# Substitutions in a minibinder against a Polyangium nuclear transport factor 2 family protein

The target was a nuclear transport factor 2 family protein from Polyangium.

Target sequence: MKEAEARQIIEAYFHAAMKEPDIRVFTAFFAPDGVLEDPVGTPPLRGREAIASFLEAGKSKLGPSEIVVREIITCGSESAVRWSGDLLTKRGERLNIEGIGVFTFDEQNKLRHVREFYDVAKLLAIFS

Starting binder sequence: MRKRKILYNLKEQAPDLIESAELEIEDLPEGKLRATLYYYTKDGKKYPYAELISKDPADLEFVAYFLTHFIVQNPEEFADGKAKFLKFDFDKKN

Predicted starting complex, target first:
Amino acid sequence: MKEAEARQIIEAYFHAAMKEPDIRVFTAFFAPDGVLEDPVGTPPLRGREAIASFLEAGKSKLGPSEIVVREIITCGSESAVRWSGDLLTKRGERLNIEGIGVFTFDEQNKLRHVREFYDVAKLLAIFS
Amino acid sequence: MRKRKILYNLKEQAPDLIESAELEIEDLPEGKLRATLYYYTKDGKKYPYAELISKDPADLEFVAYFLTHFIVQNPEEFADGKAKFLKFDFDKKN
């Protein structure tokens, strides 16, 4: 996969996660048996239904929010991404957070595995 | 009174000290839910870690999921029962 193609897909993925009201737009980025670790160290979310339920729960707490790709390095079907998030909760709490994601694509350019790395304590502080 | 349980298998994420976590959810009056997050050590002990109160079940499950991360990242502290018990009340105002 070319890096420019991977960047375009991953940018659309983050846009769907934050901005799209229809969760199926987001889960369609995954293969049907795709896996999300968010973050790594929590139990993996396997399949579109589990991923949808997780994202819906998170989105139910967010107002206008954005995740921006800052750097990407692509090796074959895998991309390592440094991103930054500007998160706003519906309660008015704001968080600027950075993380790293590893995105593994299948031959149909669907996500087989996404592994996210970020400071969970910072995230929990705005959701509690 | 009915209680629901959500189980988190932590064997793959945890070192040799932690087995699993369990979120036990019960209905309270006026549409509130109380969830208690427990974890189980490899030697069979059960410890409470958090209490979460909300009218929205998504608050309970979403936060509990992230709390499992801290259990597996600090296995000796949790296995010794030294983790601080946490309380979350999502209906309070800031």

All structures and binding effects described here were predicted by computation rather than measured.

## 1. H69Y

H69Y, in the first helix of the starting binder, was predicted to be beneficial. His69 had lain against target Pro39, Thr42 and Val120 and hydrogen-bonded to the backbone of Val40. Tyrosine gave up that bond but kept the packing and extended it to target Gly41, so wider coverage by the larger ring may have outweighed the loss. This variant became the current lead.

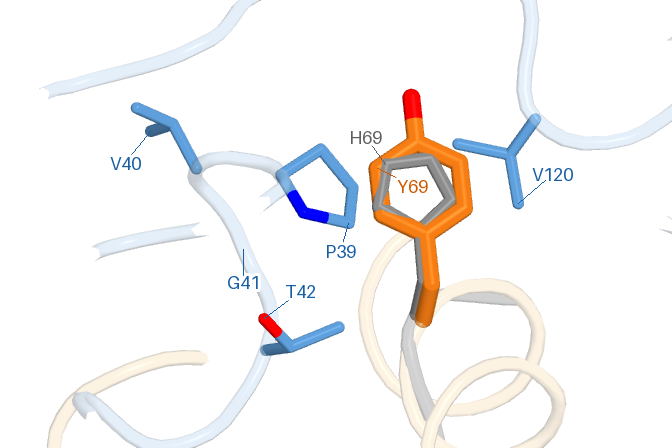
H69Y, with the old side chain in gray, the new one in orange and target Pro39, Val40, Gly41, Thr42 and Val120 in blue. Dashes in these pictures mark polar contacts in a single prediction; a bond that most other predictions lack is treated as absent in the text.

## 2. Y8E

Y8E, in the binder's first strand, was predicted to be neutral and was not kept. Tyr8 had rested on target Pro43, whereas glutamate found no stable partner. Binder Leu10 also left that proline, while binder Tyr65 gained packing and a backbone hydrogen bond with target Asp38. The lost packing was apparently either dispensable or offset by these gains.

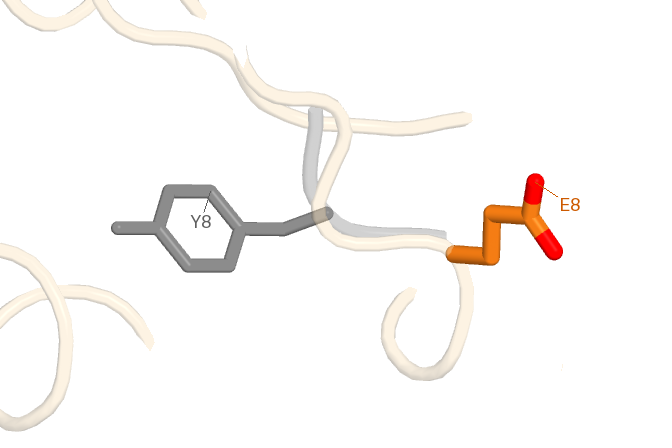
Y8E, with the old binder superimposed on the new pose and no target residue near enough to draw.

## 3. Y65E

In the binder's first helix, Y65E was predicted to be deleterious and was discarded. Tyr65 had contacted target Thr42, Pro43, Leu45 and Phe54, with hydrogen bonds to Thr42 and the Pro43 backbone. Glutamate retained only the Phe54 contact. A carboxylate cannot donate hydrogen bonds, and its charge was probably ill suited to this partly nonpolar surface.

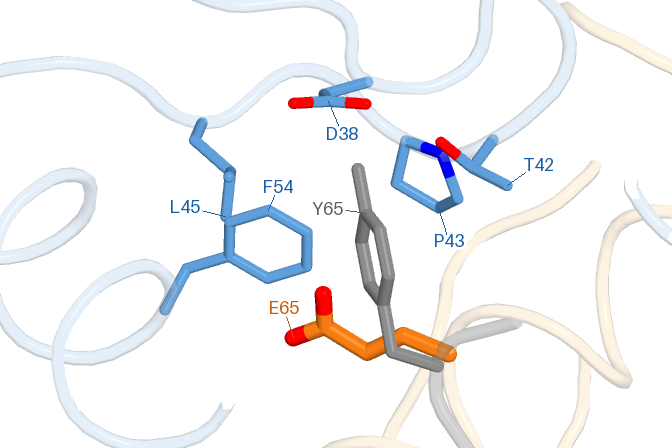
Y65E beside target Asp38, Thr42, Pro43, Leu45 and Phe54.

## 4. F88L

The predicted effect of F88L, in the binder's fifth strand, was neutral, and the current lead stood. Leucine met target Ser128 as phenylalanine had, although the backbone hydrogen bond between binder Phe90 and target Arg91 disappeared. The contact at position 88 did not appear to need an aromatic ring.

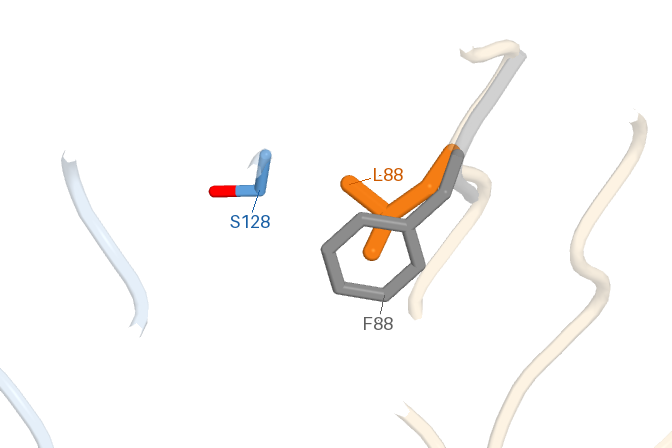
F88L next to target Ser128.

## 5. F90V

F90V, in a binder loop, was predicted to be deleterious and was not adopted. Valine preserved the backbone hydrogen bond to target Arg91 but lost the packing of Phe90 against target Ser128. Contacts of binder Ala58 with target Ala57 and binder Val63 with target Leu124 also disappeared. The longer side chain may have helped to seat the binder as a whole.

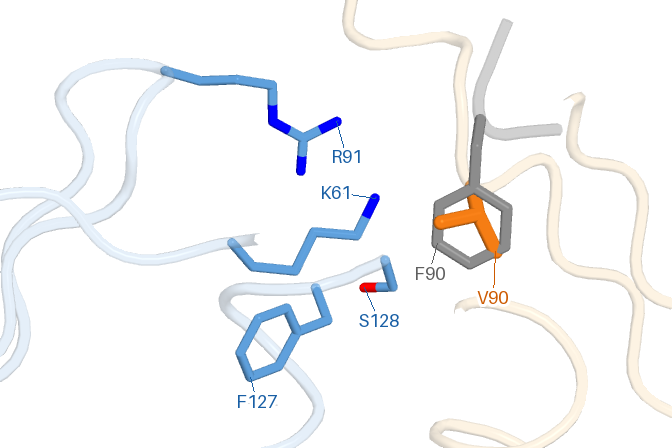
F90V with target Lys61, Arg91, Phe127 and Ser128.

## 6. Q73L

For Q73L, in the binder's first helix, the prediction was neutral, so Gln73 stayed. Glutamine had only grazed target Gly41, and leucine made no lasting contact. Elsewhere, binder Glu12 formed a salt bridge with target Arg46, and binder Val63 and Lys93 reached target Phe127 and Ser128, respectively. Binder Phe90 lost its backbone hydrogen bond to target Arg91. These shifts brought no net predicted advantage.

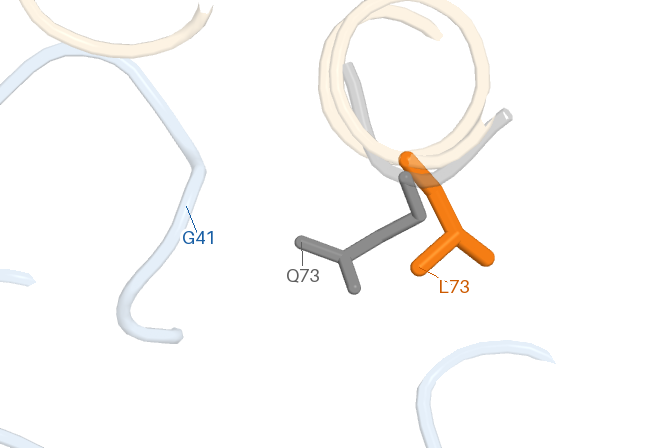
Q73L near target Gly41.

## 7. V63I

V63I, in the same helix, was predicted to be neutral and was not carried forward. Isoleucine maintained the contact of Val63 with target Leu124 and added Phe127. This hydrophobic patch seemed to accommodate a larger beta-branched side chain without rewarding it.

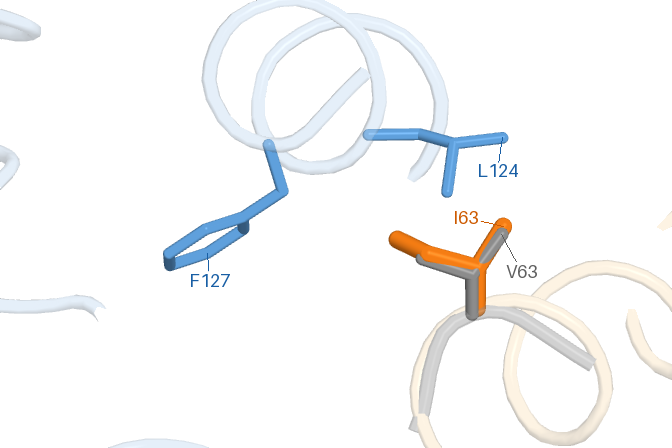
V63I alongside target Leu124 and Phe127.

## 8. Y65Q

Y65Q had a neutral predicted effect, leaving the current lead unchanged. Glutamine lost the tyrosine's packing against target Pro43 and Leu45 but still touched Thr42 and Phe54, and it preserved the hydrogen bonds to Thr42 and the Pro43 backbone. The contrast with the similarly sized glutamate suggested that an uncharged hydrogen-bond donor mattered more here than a large ring.

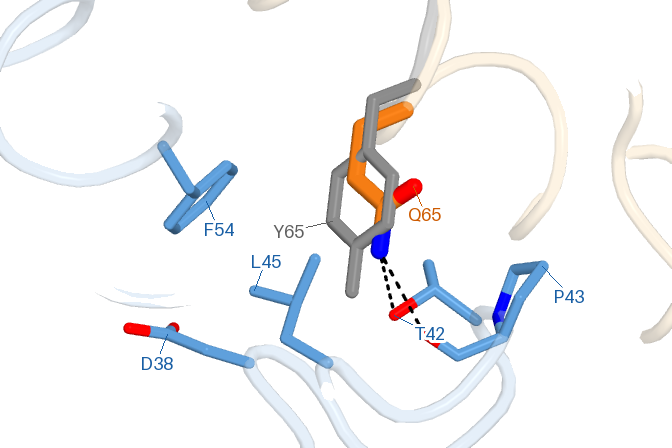
Y65Q among target Asp38, Thr42, Pro43, Leu45 and Phe54.

## 9. Y65H

Y65H was predicted to be beneficial. Like tyrosine, histidine hydrogen-bonded to target Thr42 and lay against Thr42, Leu45 and Phe54, but it left Pro43 and bonded instead to the backbone of Asp38. Binder Tyr69 meanwhile lost contact with target Pro39. The compact imidazole, able both to donate and to accept hydrogen bonds, may have matched this target loop better than tyrosine or glutamine. The current lead now carried Y65H/H69Y.

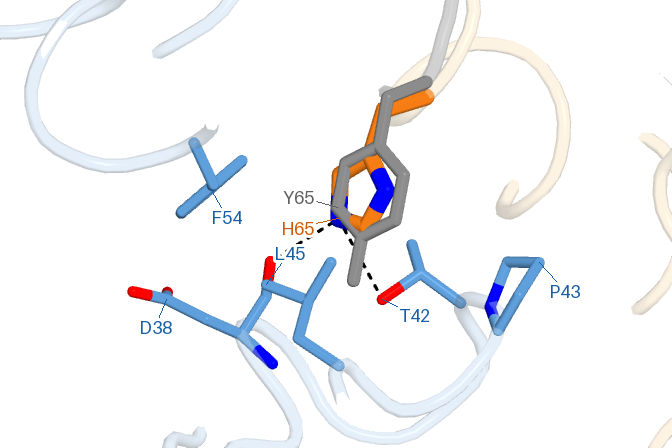
Y65H with target Asp38, Thr42, Pro43, Leu45 and Phe54.

## 10. K92S

The binder loop substitution K92S was predicted to be neutral and was not retained. Lys92 had made only glancing contact with target Arg91, and serine had no persistent partner. Any repulsion between the positive charges was probably too weak for its removal to matter.

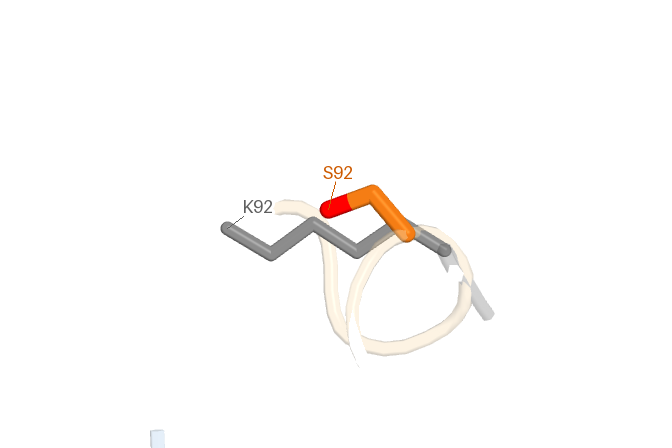
K92S, with no target residue close enough to be shown.

## 11. L67A

L67A, in the binder's first helix, was predicted to be strongly deleterious and was rejected. Leu67 had only brushed target Leu124, and alanine made no stable contact. The salt bridge from binder Asp56 to target Lys61 was lost, as was the packing of binder Phe90 against target Ser128, although binder Phe66 and Tyr69 gained contacts with target Leu124 and Pro39, respectively. The small direct contact did not explain so large an effect. Leucine may instead have supported the helix within the binder's own fold.

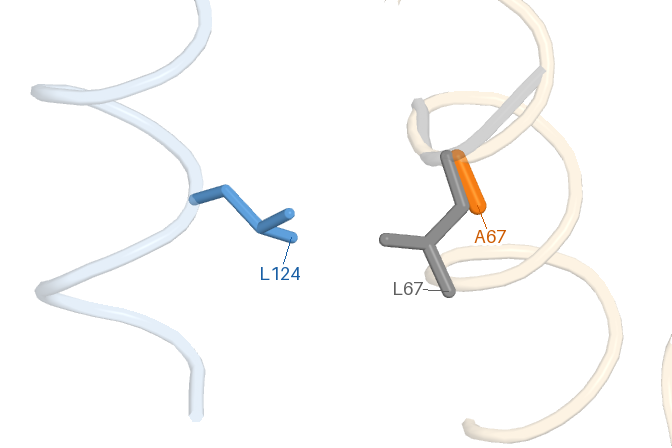
L67A beside target Leu124.

## 12. E12Y

A neutral effect was predicted for E12Y, in a binder loop, and Glu12 remained. A marginal contact with target Arg46 gave way to an equally marginal one with target Glu37. At this edge of the interface, the ring apparently found little surface to cover.

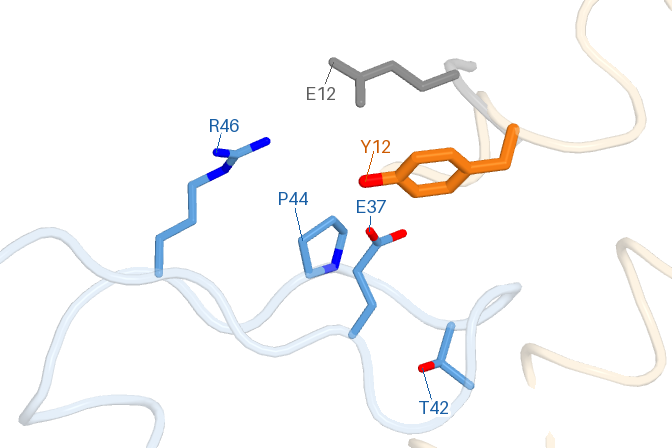
E12Y near target Glu37, Thr42, Pro44 and Arg46.

## 13. F62T/V72A

F62T/V72A, both in the binder's first helix, was predicted to be beneficial. Phe62 had spanned target Phe54, Ala57, Gly58 and Phe127, whereas threonine touched only Phe127. The packing of Val72 against target Gly41 became a faint contact with alanine. Binder Glu12 gained a salt bridge to target Arg46, and binder Gln13 and Val63 met target Thr42 and Phe127, respectively. Binder His65 lost target Leu45, and binder Phe66 lost target Phe54.

Smaller side chains may have let the binder settle differently, but this variant could not assign the benefit to either substitution. Both joined Y65H/H69Y in the current lead.

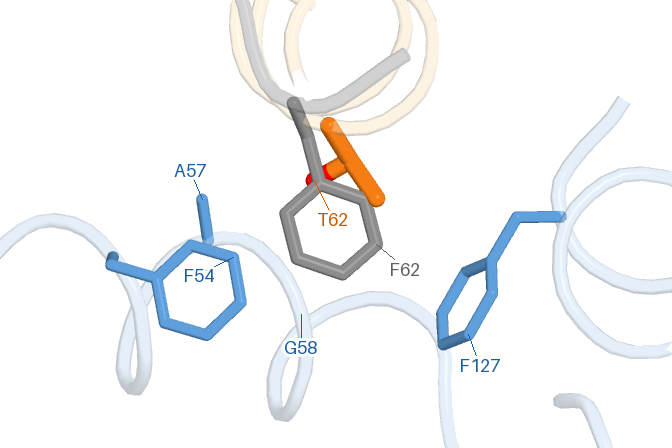
F62T with target Phe54, Ala57, Gly58 and Phe127.

## 14. T62F/K92S

T62F/K92S was predicted to be deleterious and was not kept. Restored Phe62 again covered target Phe54, Ala57 and Gly58 as well as Phe127, and binder Phe66 regained target Phe54. However, binder Glu12 lost its salt bridge to target Arg46, and binder Val63 left target Phe127 and Ser128. Neither residue at binder position 92 engaged the target steadily. Because K92S alone had been neutral in an earlier lead, the bulk of Phe62 was the likelier cause, despite its broader contacts.

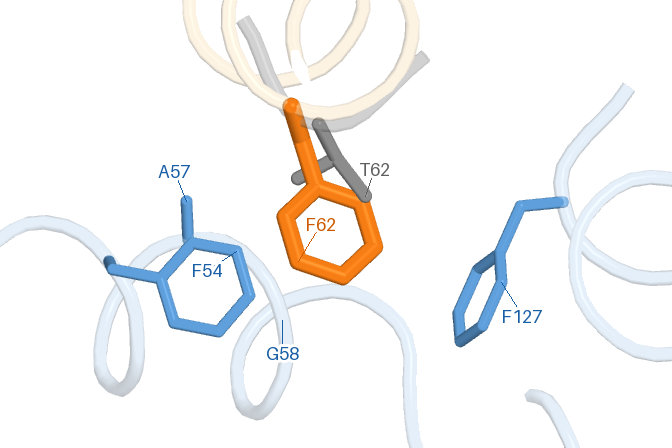
T62F against target Phe54, Ala57, Gly58 and Phe127.

## 15. V63L

The prediction for V63L was deleterious, so valine stayed. Val63 had contacted target Leu124, Phe127 and Ser128, of which leucine kept only Phe127. Binder Phe90 moved from target Ser128 to Phe127, while binder Phe66 and Tyr69 picked up target Phe54 and Pro39, respectively. Since isoleucine had been tolerated, albeit in an earlier lead, beta branching may have helped this position stay against target Leu124.

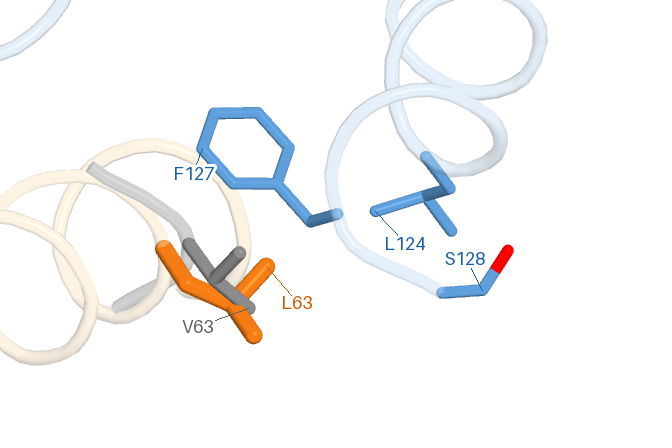
V63L beside target Leu124, Phe127 and Ser128.

## 16. T62V

T62V was predicted to be neutral and did not replace the current lead. Valine kept threonine's contact with target Phe127 and added Ala57. Binder Glu61 also reached target Ala57 and hydrogen-bonded to target Ser53. The similar outcomes for valine and threonine suggested that compact size counted for more at position 62 than the hydroxyl did.

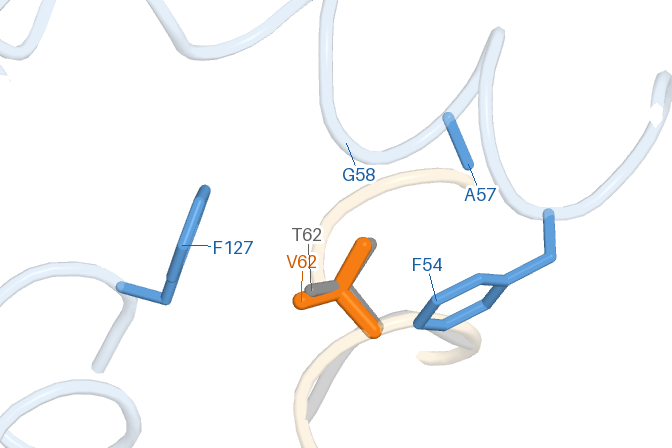
T62V with target Phe54, Ala57, Gly58 and Phe127.

## 17. V63E/F66N

V63E/F66N, in the binder's first helix, was predicted to be strongly deleterious and was discarded. Val63 had rested on target Leu124, Phe127 and Ser128, and Phe66 had nestled among target Pro39, Tyr118, Val120, Leu123, Leu124 and Phe127. The variant could not be placed reliably on the target, so its contacts were unknown. Putting charged and polar groups against this largely hydrophobic surface probably disrupted the center of the interface, although the effects of the two substitutions could not be separated.

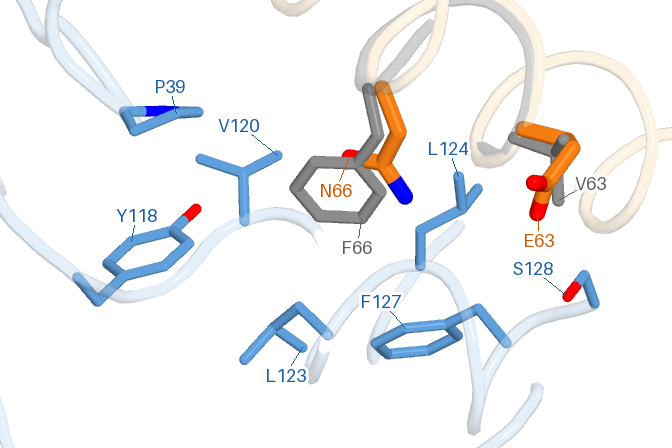
V63E/F66N superimposed on the earlier design's pose, with target Pro39, Tyr118, Val120, Leu123, Leu124, Phe127 and Ser128.

## Final design and target preferences

The best design carried F62T/Y65H/H69Y/V72A. It was predicted to be far better than the starting binder, and its interface was modelled with confidence.

Final binder sequence: MRKRKILYNLKEQAPDLIESAELEIEDLPEGKLRATLYYYTKDGKKYPYAELISKDPADLETVAHFLTYFIAQNPEEFADGKAKFLKFDFDKKN

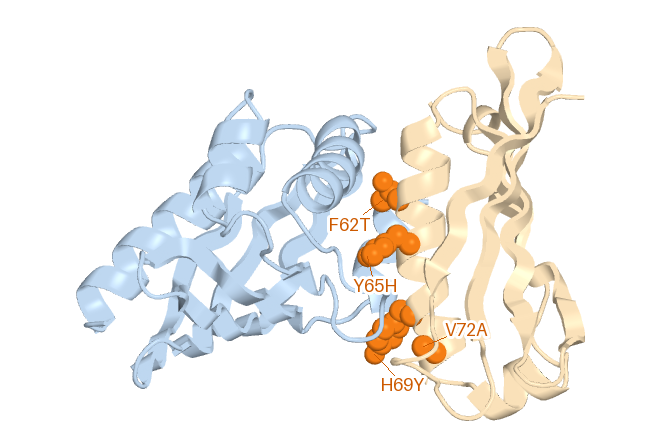
The final complex, with the target in pale blue, the binder in pale orange and the side chains that differ from the start as orange spheres.

The predictions favored a binder helix presenting a hydrophobic face to target Val120, Ala121, Leu123, Leu124 and Phe127. Binder Phe66 lay at its center, flanked by Val63, Leu67 and Phe70, the last of which was never varied. Position 63 appeared to suit a beta-branched hydrophobic residue, and position 62 a compact one such as threonine or valine, tested only alongside Ala72.

Against the target loop from Asp38 to Pro43, the predictions favored tyrosine over histidine at binder position 69 and a hydrogen-bond donor at 65, where histidine did best. At the rim, binder Phe90 covered target Ser128, binder Asp56 and Asp59 paired with target Lys61, and binder Glu12 paired with target Arg46. The single substitutions tried at binder positions 8, 12, 73, 88 and 92 made little predicted difference.

The binder changes to avoid, according to the predictions, were glutamate at 65, leucine at 63, shortening Leu67 to alanine or Phe90 to valine, making 63 and 66 polar together and, probably, returning a bulky ring to 62.